# Designing a minibinder against bacterial glutaredoxin

Target, bacterial glutaredoxin: MRQAEVVVYLSRSCFYCIRAKHLLHNKGVSYASIIVDSDPALWDEMEARSGRSTVPQIFIDKHPIGGFSDMAELDRQGLLNPLLFPTTD

Starting binder: GKLTLKELREAREKYRGNPREFIYYMASKGFEPYREAAAMLDEGEEDFAEFFIDEMFEELEEILAQ

Predicted complex (target, then binder):
Amino acid sequence: MRQAEVVVYLSRSCFYCIRAKHLLHNKGVSYASIIVDSDPALWDEMEARSGRSTVPQIFIDKHPIGGFSDMAELDRQGLLNPLLFPTTD
Amino acid sequence: GKLTLKELREAREKYRGNPREFIYYMASKGFEPYREAAAMLDEGEEDFAEFFIDEMFEELEEILAQ
């Protein structure tokens, strides 16, 4: 079992960005933060990869899983942990 | 709002141990993420409060120190 690569696009002073960080923190996962504040190229990158123009946007092993509400729903369904801690098989 | 770094730090200490009251105080000063957090607390999400405070306090300290 390994930890997946987790990347979060986020901005400062963003309530749902902090909610996303809190959820990942409670799972004990490490993640990279891409702070898009005042950087149109990073916003464009996020939109191109996720199809959305809002923060946060979460990527697990390069797959877009959506924003905080999408990640929280996966967690409620018991589907988030297998994504965060995939088996090697 | 026009909160100084000194006022931010004083408020944090005044409400230490009482995260709900700190969030309501900061919301009353017009800081939008705290207003959203206050609404969440009204729905019973209290285990999030201290995490939110620590994260937002660090961000605000950096902003006000510039």

All structures and binding effects described here are computed predictions, not laboratory measurements.

## Trial 1: What does Pro33Val do to the starting binder?

Prediction: It ranks far better and becomes the incumbent, the design that later mutations build on. In binder helix 3, proline touches only target Ser13, while valine also reaches Phe15, plausibly burying more of that ring. Binder Glu45 gains a salt bridge to target Arg19, Glu59 adds a hydrogen bond to target Ser13, and Met40 shifts from target Arg19 to Tyr16.

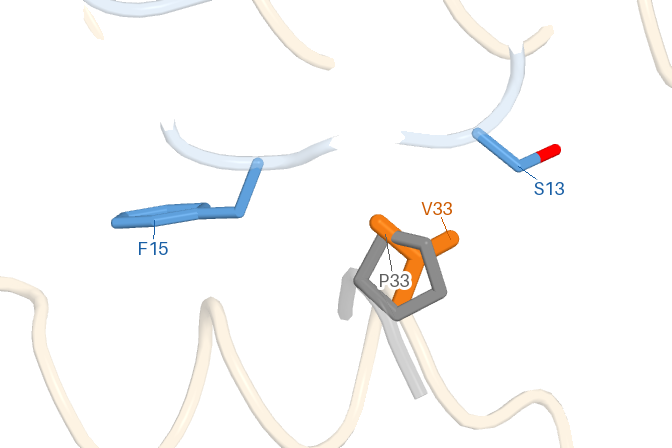
Pro33Val beside target Ser13 and Phe15, with the old side chain gray, the new one orange and target residues blue. The close-ups each come from a single predicted structure, whose polar contacts are dashed; the text goes by what most predictions agree on, which may be fewer bonds.

## Trial 2: How does Ala37Phe fare?

Prediction: It ranks worse than the incumbent. Either side chain meets target Phe15 from helix 3, but binder Met40 loses target Tyr16 and binder Phe52 loses Phe15. The added ring may crowd its neighbours.

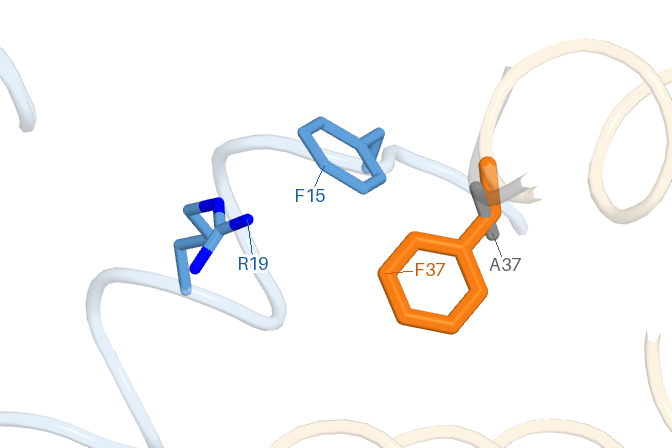
Ala37Phe near target Phe15 and Arg19.

## Trial 3: What follows from Glu46Asp and Phe52Leu?

Prediction: The pair comes out behind. In helix 4, position 46 has no lasting target contact either way. Leu52 keeps target Phe15 and Ile18, but binder Glu55 slips off Ile18, suggesting looser packing.

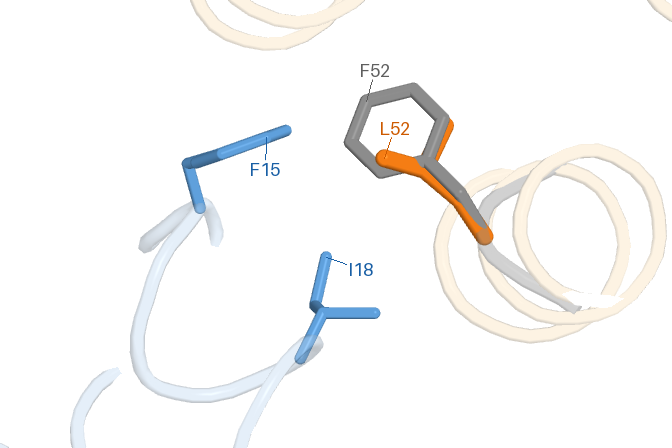
Phe52Leu with target Phe15 and Ile18.

## Trial 4: What about Glu45Asp, Phe48His, Phe51Leu and Phe52Tyr?

Prediction: This variant ranks far lower, with no reliable placement on the target. The incumbent's three helix 4 phenylalanines cover target Phe15, Ile18, Arg19, Lys21, His22 and His25. Smaller or more polar replacements may spoil that cover, and the shorter Asp45 may miss Arg19.

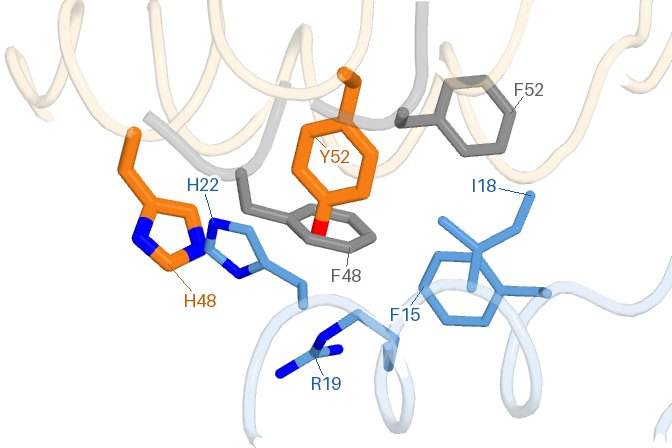
Phe52Tyr and Phe48His among target Phe15, Ile18, Arg19 and His22.

## Trial 5: How do Glu36Arg and Phe48Tyr compare with the incumbent?

Prediction: Computed binding is far weaker. Binder positions 36 and 33 both lose target Phe15. Tyr48 keeps the old contacts and adds a hydrogen bond to the Phe15 backbone, which apparently cannot compensate.

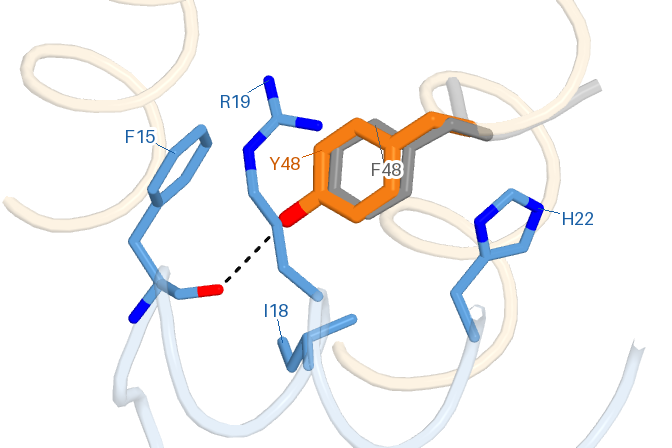
Phe48Tyr with target Phe15, Ile18, Arg19 and His22.

## Trial 6: What does Glu43Arg change?

Prediction: It is predicted to impair binding. Neither loop residue holds a target contact, yet binder Glu45 loses its bridge to target Arg19, Ala37 leaves target Phe15, and Met40 swaps target Tyr16 for Arg19. The charge reversal probably acts indirectly.

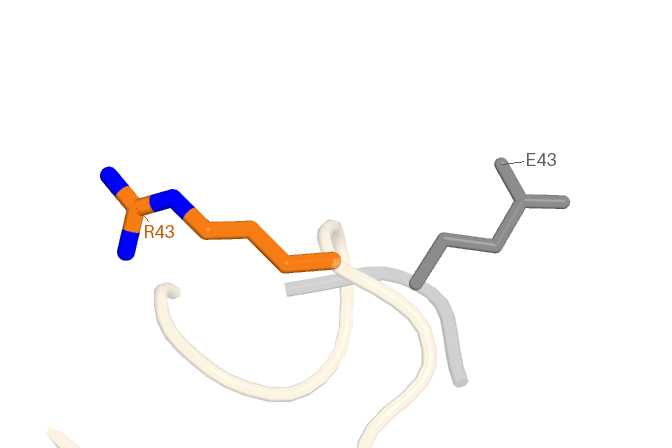
Glu43Arg, with no target residue near enough to draw.

## Trial 7: Where do Glu36Gln, Met40Ala, Glu43Arg and Glu45Arg lead?

Prediction: The variant ranks higher, and all four mutations enter the incumbent. Gln36 and Ala40 still touch target Phe15. The binder gives up target Tyr16, the Arg19 bridge, Phe48's contact with target Ile18 and one hydrogen bond to target Ser13. These losses do not explain the gain; less bulk or charge around Phe15 might contribute.

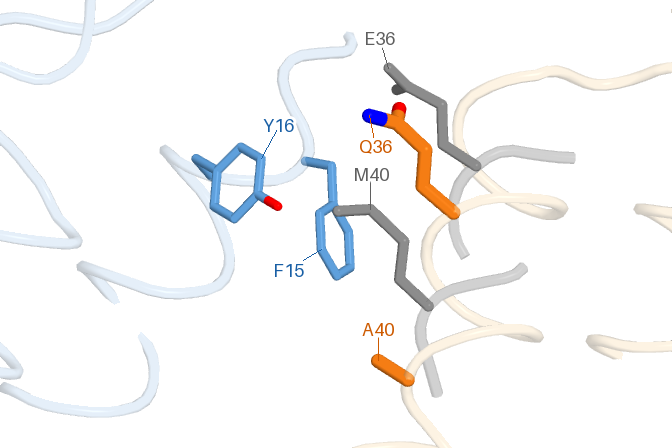
Met40Ala and Glu36Gln beside target Phe15 and Tyr16.

## Trial 8: What happens with Phe51Met and Glu59Phe?

Prediction: They come out far behind. Met51 retains target Lys21 and His22 but loses Ile18 and His25, and binder Glu55 also leaves Ile18. Phe59 rests against target Arg12 and Ser13, but its ring cannot supply glutamate's hydrogen bond to the Ser13 backbone. Either mutation could be responsible.

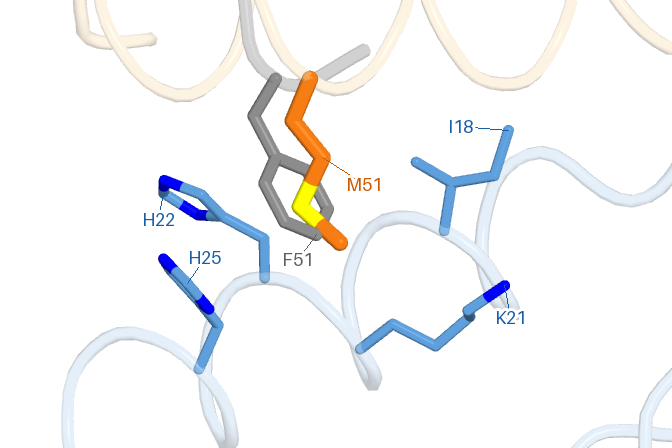
Phe51Met with target Ile18, Lys21, His22 and His25.

## Trial 9: How does Phe52Leu do alone?

Prediction: It ranks far worse. In this incumbent Phe52 touches only target Ile18, whereas leucine also meets Phe15. Binder Val33 gains target Cys14, while Ala37 loses target Phe15. The contacts give no clear explanation, though the flat ring may support the surrounding packing.

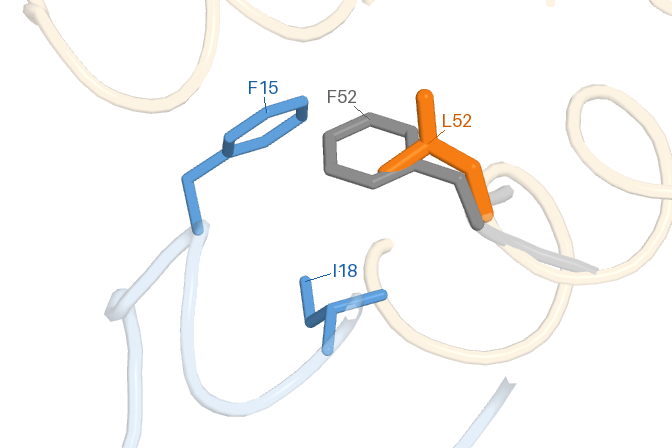
Phe52Leu beside target Phe15 and Ile18.

## Trial 10: What comes of Val33Asn and Phe48Tyr?

Prediction: Modelled binding is much weaker, and the complex has no dependable arrangement. Both original residues touch target Phe15, with Phe48 also meeting target Arg19 and His22. Polar groups may be costly to bury here.

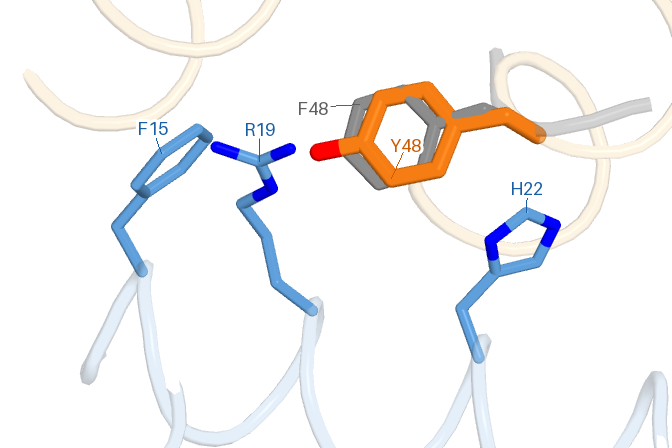
Phe48Tyr near target Phe15, Arg19 and His22.

## Trial 11: How do Val33Tyr, Phe48Leu, Glu59Asp and Glu62Tyr fare?

Prediction: Together they rank far lower. Tyr33 merely grazes target Ser13, Leu48 keeps only target His22, and the salt bridge to target Arg12 passes from position 62 to Asp59. Binder positions 33, 37 and 48 all lose target Phe15, a likely cause.

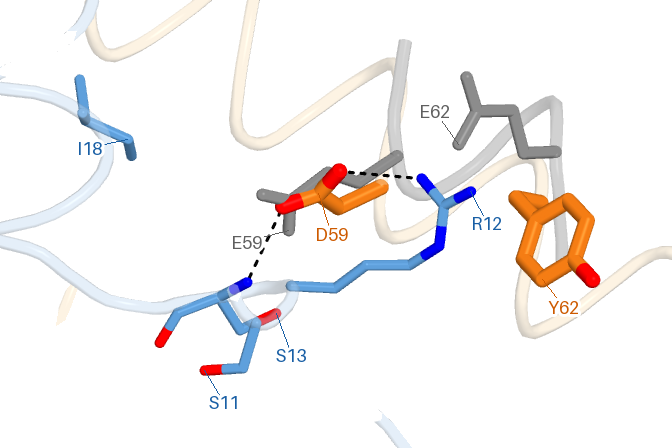
Glu59Asp and Glu62Tyr with target Ser11, Arg12, Ser13 and Ile18.

## Trial 12: What do Val33Ile, Phe51Leu, Glu55Arg and Gln66Asn do?

Prediction: They are expected to impair binding greatly, and the binder's placement is uncertain. Arg55 puts a positive charge where glutamate paired with target Lys21, and Leu51 removes a broad ring. Either could matter, as could extra bulk at 33; terminal Gln66 has no stable contact to lose.

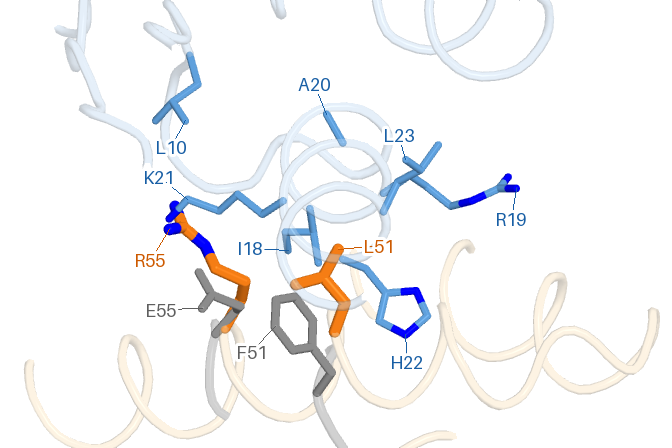
Phe51Leu and Glu55Arg overlaid on the incumbent's pose, near target Ile18, Lys21 and His22.

## Trial 13: What is the effect of Pro19Ala?

Prediction: The ranking is essentially unchanged, and the incumbent stays. Neither residue at this site in binder helix 2 engages the target, which fits the result.

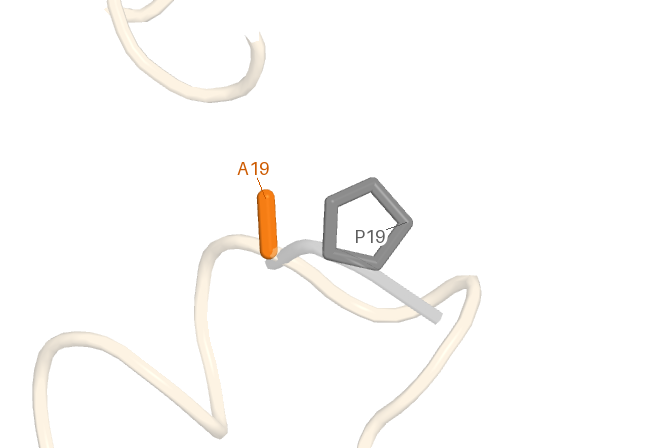
Pro19Ala, with no target residue close enough to show.

## Trial 14: What about Leu41Ile and Arg45Glu?

Prediction: The pair comes out ahead and joins the incumbent. Two loop positions that lacked lasting contacts now engage: Ile41 meets target Phe15, and Glu45 restores the bridge to target Arg19. The binder also gains a backbone hydrogen bond from Ala40 to Arg19, and Phe48 regains target Ile18. Nonpolar packing and charge pairing may both help.

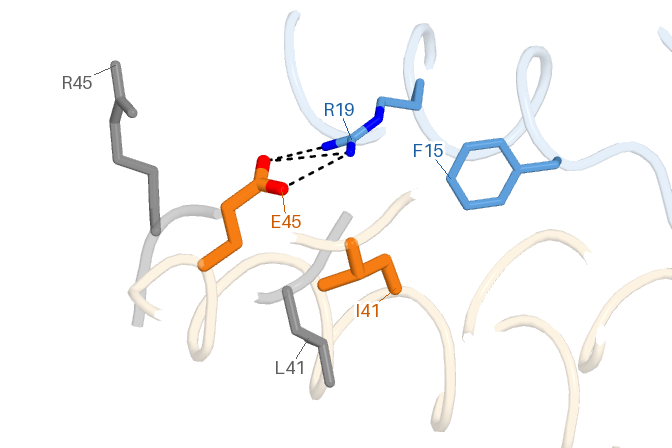
Arg45Glu and Leu41Ile beside target Phe15 and Arg19.

## Trial 15: Where do Glu45Ala and Phe51Glu rank?

Prediction: They rank far worse, yielding no trustworthy bound structure. Alanine cannot pair with target Arg19, and glutamate places a charge where a ring covered target Ile18 and its neighbours. Both changes plausibly contribute.

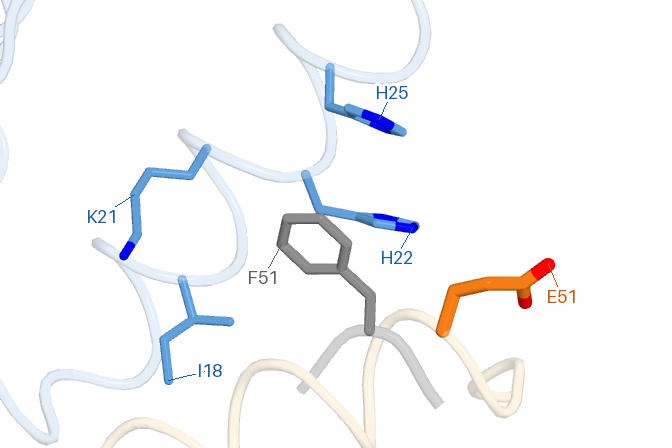
Phe51Glu with target Ile18, Lys21, His22 and His25.

## Trial 16: What follows from Glu45Asp and Phe48Tyr?

Prediction: Predicted binding is far weaker, with the docking unresolved. Aspartate keeps the charge but may fall short of target Arg19, while tyrosine adds a hydroxyl near nonpolar target Phe15 and Ile18. Neither mutation is tested alone.

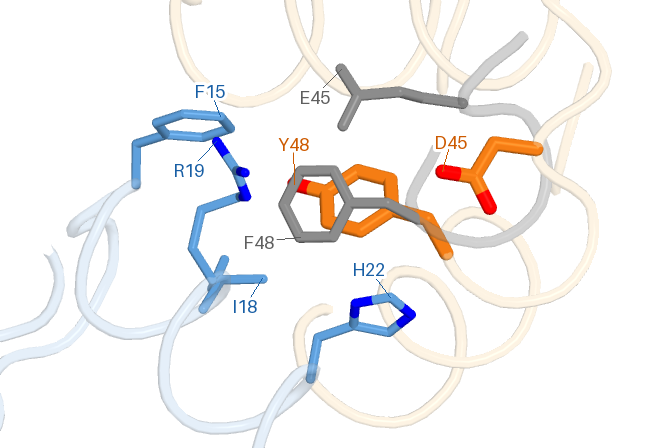
Phe48Tyr and Glu45Asp among target Phe15, Ile18, Arg19 and His22.

## Trial 17: How do Asp47Thr, Phe48Met, Glu55Tyr and Glu59Asn compare?

Prediction: They fall far behind, and no convincing complex emerges. Helix 4 loses a central ring and the acids that bond to target His22, Lys21 and the Ser13 backbone. Their separate effects cannot be untangled.

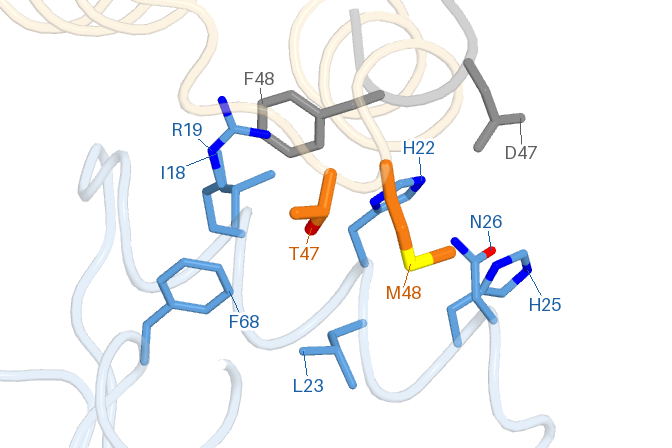
Phe48Met and Asp47Thr overlaid on the incumbent's pose, near target Ile18, Arg19, His22 and His25.

## Trial 18: What happens with Ala40Tyr, Glu45Arg, Phe52Leu and Glu55Pro?

Prediction: The variant ranks much lower and cannot be reliably positioned. It removes the acidic partners of target Arg19 and Lys21 and reshapes the side chains around target Phe15. Proline may also distort helix 4.

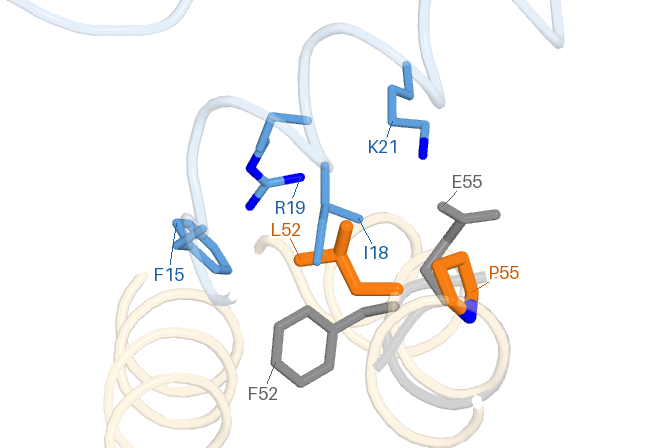
Phe52Leu and Glu55Pro overlaid on the incumbent's pose, with target Phe15, Ile18, Arg19 and Lys21.

## What this target wants from a binder

The best design comes from trial 14 and ranks far better than the start. It carries Pro33Val, Glu36Gln, Met40Ala, Leu41Ile and Glu43Arg, with position 45 back to glutamate.

Final binder: GKLTLKELREAREKYRGNPREFIYYMASKGFEVYRQAAAAIDRGEEDFAEFFIDEMFEELEEILAQ

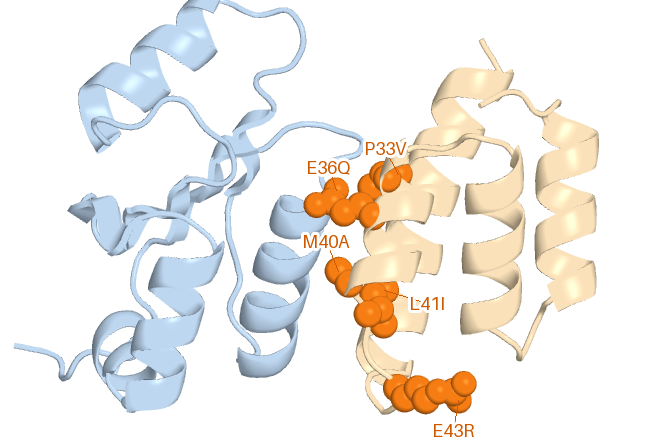
The final complex, with the target pale blue, the binder pale orange and side chains that differ from the start as orange spheres.

The predictions favor surrounding target Phe15 with modest, mostly nonpolar side chains: binder Val33, Gln36, Ala37, Ala40 and Ile41. Of the mutations, only Pro33Val shows a gain in isolation. On helix 4, the predictions favor phenylalanines at 48, 51 and 52, covering the target helix from Phe15 to His25. Every variant replacing one ranks lower, though only position 52 is tested alone.

Around this core, the favored design uses acids: Glu45, Glu55 and Glu62 pair with target Arg19, Lys21 and Arg12, while Asp47 and Glu59 hydrogen-bond to target His22 and the Ser13 backbone. The Arg19 bridge looks useful but not essential, since trial 7 advances without it.

The predictions argue against a bulky ring at binder position 37 and leucine at 52. Less directly, they discourage smaller or more polar residues at 48 and 51, and removing the acids at 55 and 59.